Interviewer: The target is a thyroglobulin type-1 domain-containing protein from Araneidae: MERRERTDSKCQKDRAQALQDKKNGNKGGFVPRCKKNGDYRRAQCNLSKGVCFCLDPKTGEKTTEDQKGGAQCKSS

The starting nanobody, numbered sequentially along its chain, is: EVQLVESGGGLVQPGRSLTLSCAASGFTIRYNFMGWYRQAPGKQRELVAAIDDDDTYYADSVKGRFTISRDNAKNSIYLQMNSLRPEDTALYYCAADPEDPSNLYWGQGTQVTVSS

A model of the two together, with the target as the first chain:
């Protein structure tokens, strides 16, 4: 727990919290996926709702609405 | 680099089964979102089934009839389609979100036609 939190990115911290919430019984929660460098993955999916959307990789801010047809995300 | 190649589509009668395959190259599927989408003429592409780590998803219209599976050794996913109906007729696409750049990538699609 402690070794990574000192240097963890915003995405990694959000993911760790979401996974902990899921273990504590919050089954409907969205669990963000991160790149190896710590940024958010640009495309994200909430499988409990069957939708995908795009995030800004640095801030994690949602940049599109939920899309059932799959998210196509701009790289810039 | 990233390639997804679907196969296994065809013409079948209602009530029959098909298995679709998607072979991935250029990335390892094990840790990435993989899914099956379908698009019928004049309709929006829709997510049919997906797998992401330990989680799976099925659209309500296919629950109990379709099963997604993953074979990490073959770097492939599959869609077992049972009790097929005419409304399942569509072009079926494999989709993936490899890490870099993170976006949804698509195969060429494989046609499934369910008709008498």
């Amino acid at each position: 727990m402690e070794r990574r939190e000192r240097t963890d990115s915003k995405c990694q911290k959000d993911r760790a919290q979401a996974l902990q919430d899921k273990k504590n019984g919050n089954k409907g929660g969205f669990v963000p996926r991160c790149k190896k460098n710590g940024d958010y993955r640009r495309a994200q999916c909430n499988l409990s709702k069957g939708v995908c959307f795009c995030l800004d990789p640095k801030t994690g801010e949602k940049t599109t609405e939920d899309q059932k047809g799959g998210a196509q995300c701009k790289s810039s | 680099e990233v390639q997804l190649v679907e196969s296994g589509g065809g013409l079948v009668q209602p009530g029959r089964s098909l298995t679709l395959s998607c072979a991935a190259s250029g990335f390892t599927i094990r840790y990435n979102f993989m899914g099956w989408y379908r698009q019928a003429p004049g309709k929006q592409r829709e997510l049919v089934a997906a797998i992401d780590d330990d989680d799976t998803y099925y659209a309500d219209s296919v629950k109990g009839r379709f099963t997604i599976s993953r074979d990490n050794a073959k770097n492939s996913i599959y869609l077992q389609m049972n009790s097929l109906r005419p409304e399942d007729t569509a072009l079926y696409y494999c989709a993936a979100d490899p890490e870099d750049p993170s976006n949804l990538y698509w195969g060429q699609g494989t046609q499934v036609t369910v008709s008498s």

Designer: Every structure and binding outcome here is a computed prediction, not a measurement.

Interviewer: Would the binder with D53G and P98L be predicted to bind less well than the starting design?

Designer: Yes, less well. Binder D53 in CDR2 forms a salt bridge with target R15, while P98 in CDR3 grazes target R41. Glycine cannot make that bridge, which may matter, but the variant has no reliable pose. The start remains the parent sequence until a round improves on it.

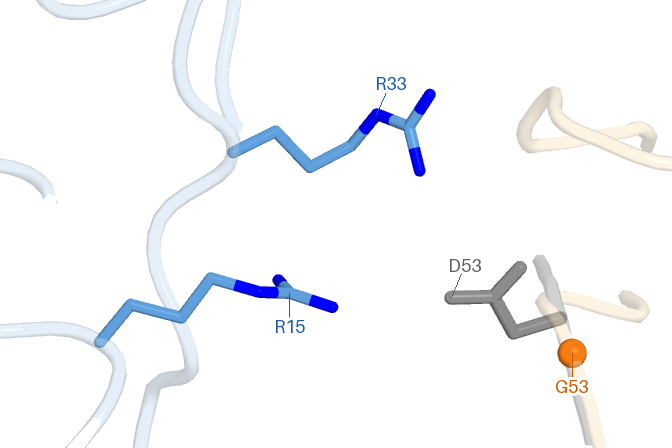
D53G near target R15 and R33, with the old side chain gray, the new one orange and target residues blue. Here and below, any dashes link polar atoms that lie close in one sampled model; the text goes by what most predictions agree on, which may be fewer bonds.

Interviewer: Are E99W and L104V likely to make the binder stickier?

Designer: No, likely far less sticky. In CDR3, E99 lies against target K35, K36 and R41 and hydrogen-bonds to the K36 backbone, while binder L104 rests on target G70 and A71. The variant cannot be placed confidently, so neither change can be singled out.

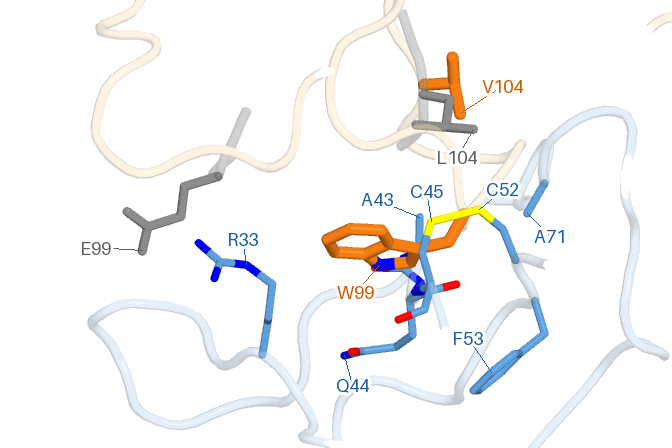
E99W and L104V, overlaid on the parent pose, near target R33, C45 and A71.

Interviewer: Do F33V and Y57R strengthen the predicted binding?

Designer: No, it gets much weaker. Both aromatic rings, from CDR1 and CDR2, press against target L47. No dependable pose emerges, but a small valine and a charged arginine plausibly cover that leucine poorly.

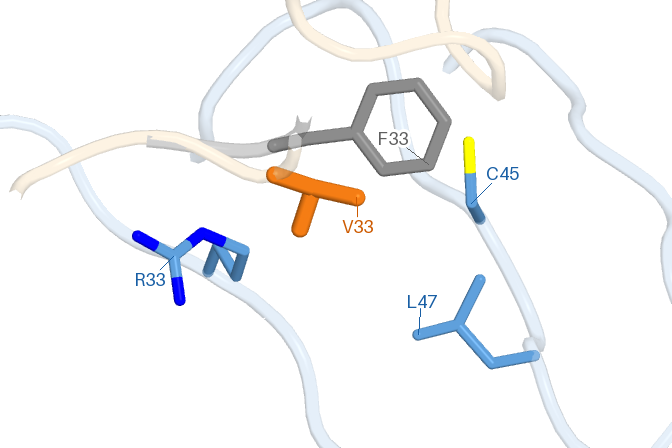
F33V, overlaid on the parent pose, near target C45 and L47.

Interviewer: Will the target be bound less tightly after Y31F and D97G?

Designer: Yes, far less tightly, by prediction. Binder Y31 brushes target R41, and the backbone of binder D97 hydrogen-bonds to that arginine. Glycine may loosen CDR3, though without a trustworthy pose that is a guess.

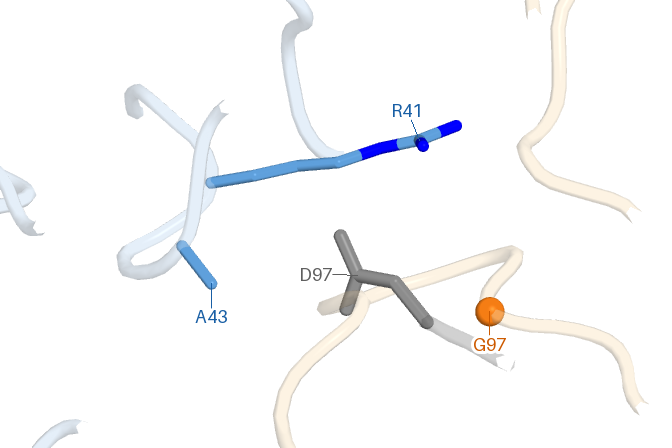
D97G near target R41 and A43.

Interviewer: Does the variant with E99K and L104F bind more tightly than the parent sequence?

Designer: No, computed binding is essentially unchanged, so neither is kept. Binder K99 gives up the glutamate's contacts and only grazes target R41, and binder S102 loses its hydrogen bond to target R42. However, the larger F104 adds target C45 and C52 to G70 and A71, and binder D100 meets target K35. Gains and losses may cancel.

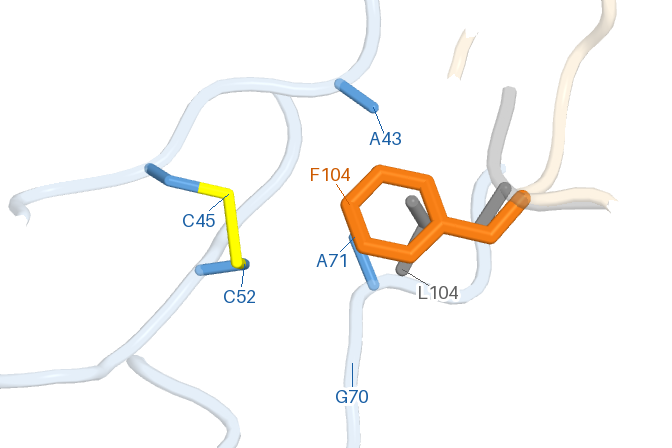
L104F near target C45, C52, G70 and A71.

Interviewer: Would a variant with F33L and S102V bind less well?

Designer: Yes, less well in the prediction. Binder F33 covers target L47, while S102 in CDR3 sits against target R41 and R42 and hydrogen-bonds to the R42 backbone. Nonpolar valine may suit that charged patch poorly, but the pose is uncertain and the lost ring could also matter.

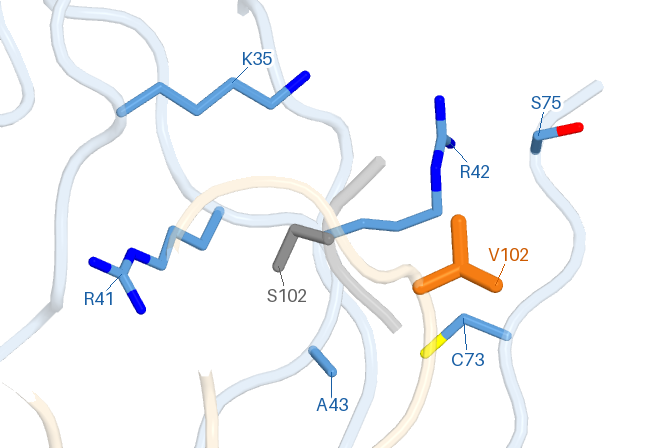
S102V near target K35, R41 and R42.

Interviewer: Are Y31W and E99K likely to make it stickier?

Designer: No, likely much less sticky. Binder Y31 hardly reaches target R41, and E99K puts a positive charge where glutamate meets target lysines and arginine. There is no reliable pose. Since E99K is tolerated alongside L104F, either that partner compensates or tryptophan does harm here.

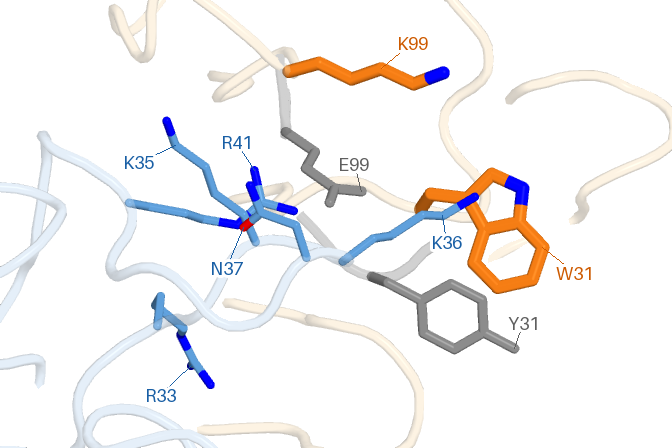
E99K and Y31W near target R33, K35, K36 and R41.

Interviewer: Do T56V and S102D strengthen binding?

Designer: Yes, predicted binding strengthens greatly, and both join the parent sequence. Binder D102 keeps serine's hydrogen bond to the target R42 backbone and adds salt bridges with target K35 and R42. Binder E99 also gains one with target R41. Position 56 in CDR2 makes no steady contact before or after, so charge pairing is the likelier cause, though the changes come together.

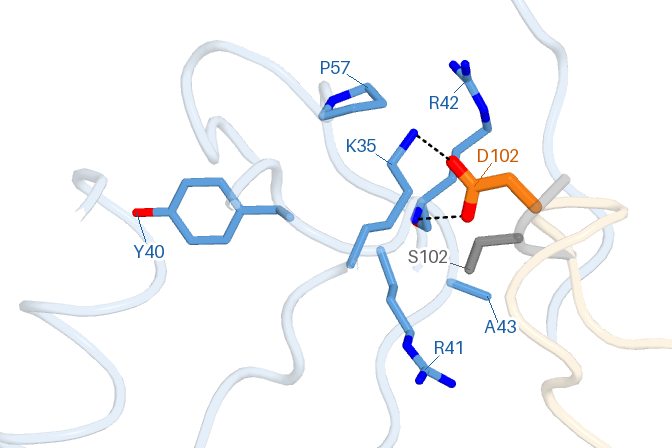
S102D near target K35, R41 and R42.

Interviewer: Will the target be held less tightly after Y57M and D102S?

Designer: Yes, far less tightly in the model. Serine keeps the hydrogen bond but loses the bridges to target K35 and R42, and binder E99 loses its bridge to target R41. That supports a role for the acid at 102. Methionine may contribute too, since it touches target L47 but misses G50, which tyrosine now reaches.

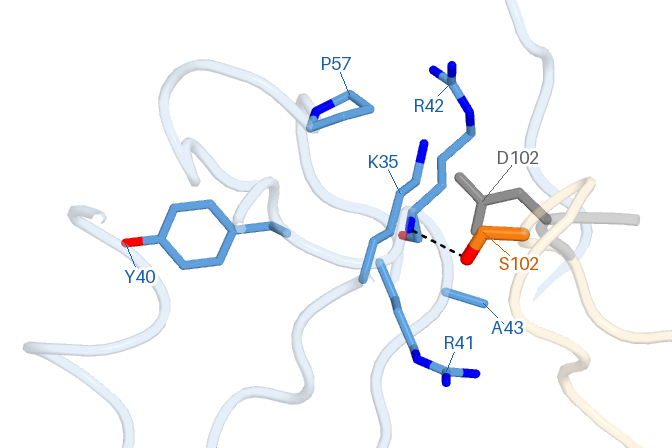
D102S near target K35, R41 and R42.

Interviewer: Does the variant with D53Q and N103F bind more tightly than the parent sequence?

Designer: No, modelled binding is much weaker. N103 in CDR3 lies against target Q72 and C73 and hydrogen-bonds to the C73 backbone, whereas phenylalanine rests on target S75 instead. Binder D97 also loses a salt bridge with target R41. Binder Q53 hydrogen-bonds to target R15, which aspartate now only skims, but apparently cannot compensate.

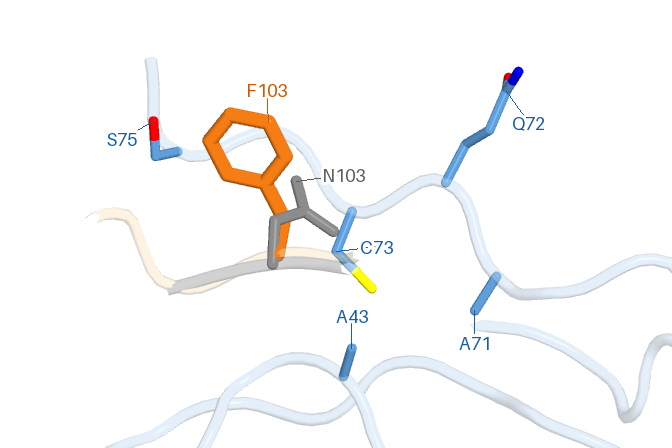
N103F near target Q72, C73 and S75.

Interviewer: Would the binder with D97N and P98L bind less well?

Designer: No, it is predicted to bind better, and both changes are carried forward. Binder N97 keeps its backbone hydrogen bond to target R41 and trades the salt bridge for packing against target A43 and a hydrogen bond to that residue's backbone. This may outweigh losses elsewhere, including binder E99's bridge to target R41. Binder L98, like proline, only grazes that arginine, though it could affect the loop's shape.

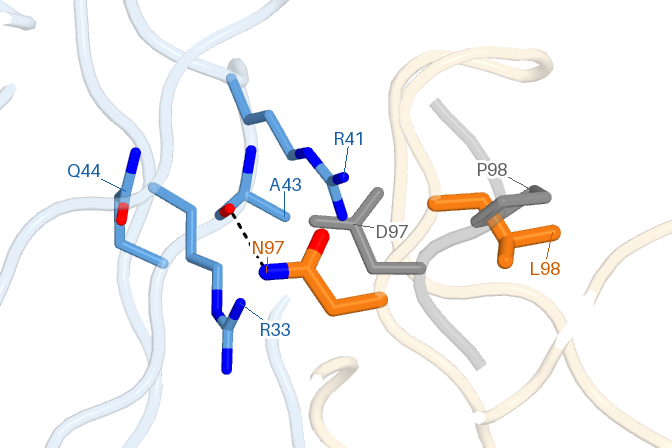
D97N and P98L near target R41 and A43.

Interviewer: Are D52W and Y57L likely to make the binder stickier?

Designer: No, likely far less sticky. D52 in CDR2 forms a salt bridge with target R33 and touches target L47. Tryptophan instead spreads over target R33, R41 and A43 through C45, while binder L57 keeps tyrosine's partners. The pose shifts, and binder framework R45 loses its hydrogen bond to target G69. The added packing seems a poor trade for the charge pair.

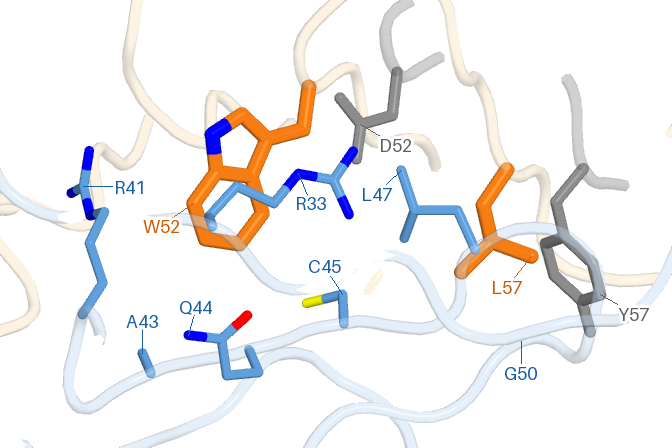
D52W and Y57L near target R33, C45, L47 and G50.

Interviewer: Do N32V and L104S strengthen binding?

Designer: No, it is expected to get much weaker. N32 in CDR1 hydrogen-bonds to target R41, and binder L104 covers target C52, G70 and A71. Valine lacks the polar group and serine the hydrophobic bulk, so either could be responsible. No firm pose is available to settle it.

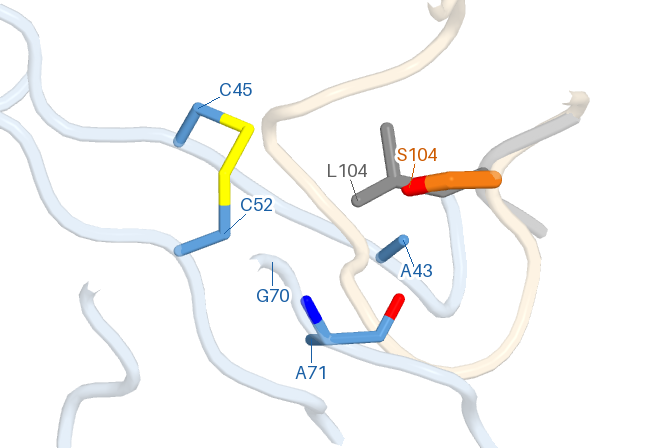
L104S, overlaid on the parent pose, near target C52, G70 and A71.

Interviewer: Will the target be bound less tightly after D52E and N97L?

Designer: No, more tightly by prediction, and both enter the parent sequence. Binder E52 keeps the bridge to target R33 but leaves target L47. Binder L97 gives up asparagine's hydrogen bond to target A43, yet nestles against R33, A43, Q44 and C45 and retains its backbone bond to R41. That broader packing may outweigh the polar contacts lost by binder Y31, N32 and D53, although glutamate could share the credit.

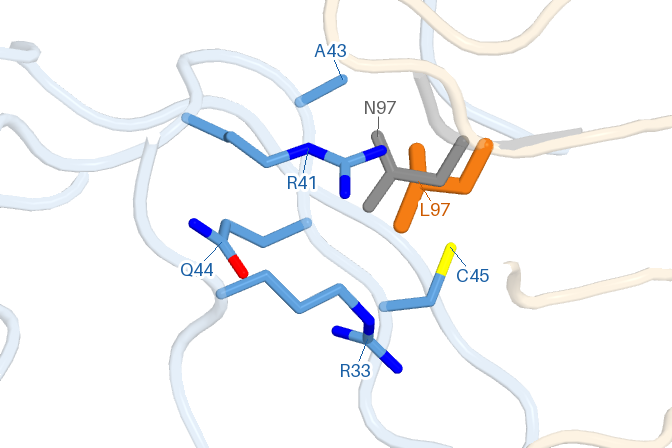
N97L near target R33, A43, Q44 and C45.

Interviewer: Does the variant with N32S and L104H bind more tightly?

Designer: No, computed binding is weaker. Binder N32 now only brushes target R41, and serine makes no steady contact. Histidine keeps leucine's contact with target G70 and adds a hydrogen bond to the A71 backbone, and binder E99 regains its salt bridge. But binder N103 and W106 lose contacts with target Q72, which may be the greater cost.

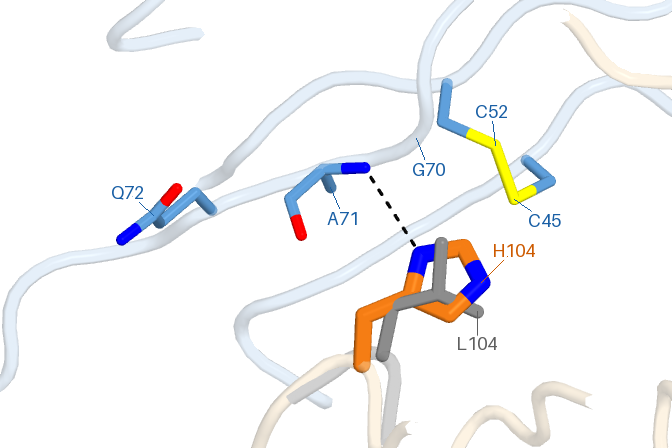
L104H near target G70, A71 and Q72.

Interviewer: Would a variant with E52L and V56W bind less well than the parent sequence?

Designer: Yes, far less well in the prediction. Binder L52 touches target L47 but cannot form the bridge to target R33, and binder L97 slips off target R33 and C45. Position 56 only skims target L47 either way, so the missing acid is the likelier cause.

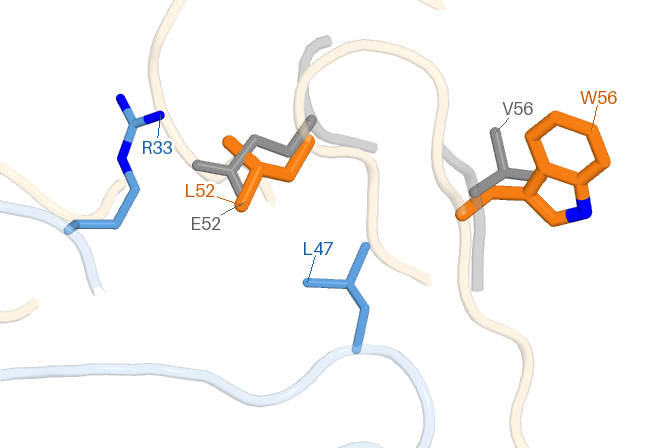
E52L and V56W near target R33 and L47.

Interviewer: Which design comes out best overall?

Designer: The one carrying D52E, T56V, D97L, P98L and S102D. It is predicted to bind far better than the start, with a confidently modelled interface: EVQLVESGGGLVQPGRSLTLSCAASGFTIRYNFMGWYRQAPGKQRELVAAIEDDDVYYADSVKGRFTISRDNAKNSIYLQMNSLRPEDTALYYCAALLEDPDNLYWGQGTQVTVSS

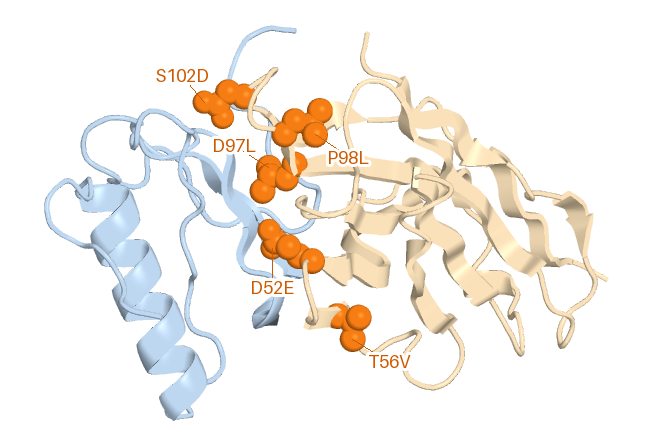
The whole final complex, with the target pale blue, the binder pale orange and side chains that differ from the start as orange spheres.

Interviewer: What does this target want from a binder?

Designer: The predictions favor acids facing its positive charges: binder D102 by target K35 and R42, and aspartate or glutamate at binder 52 against target R33. Yet at binder 97 they favor leucine, lying across target A43 through C45. They also favor aromatic binder F33 and Y57 around target L47, binder N103 bonding to the target C73 backbone, and leucine or perhaps phenylalanine at binder 104 over target G70.

They disfavor variants that remove the acid at binder 52 or 102, replace those aromatic rings, put glycine at 97 or phenylalanine at 103, or make 104 small or polar. Because every round pairs its changes, each preference remains an inference.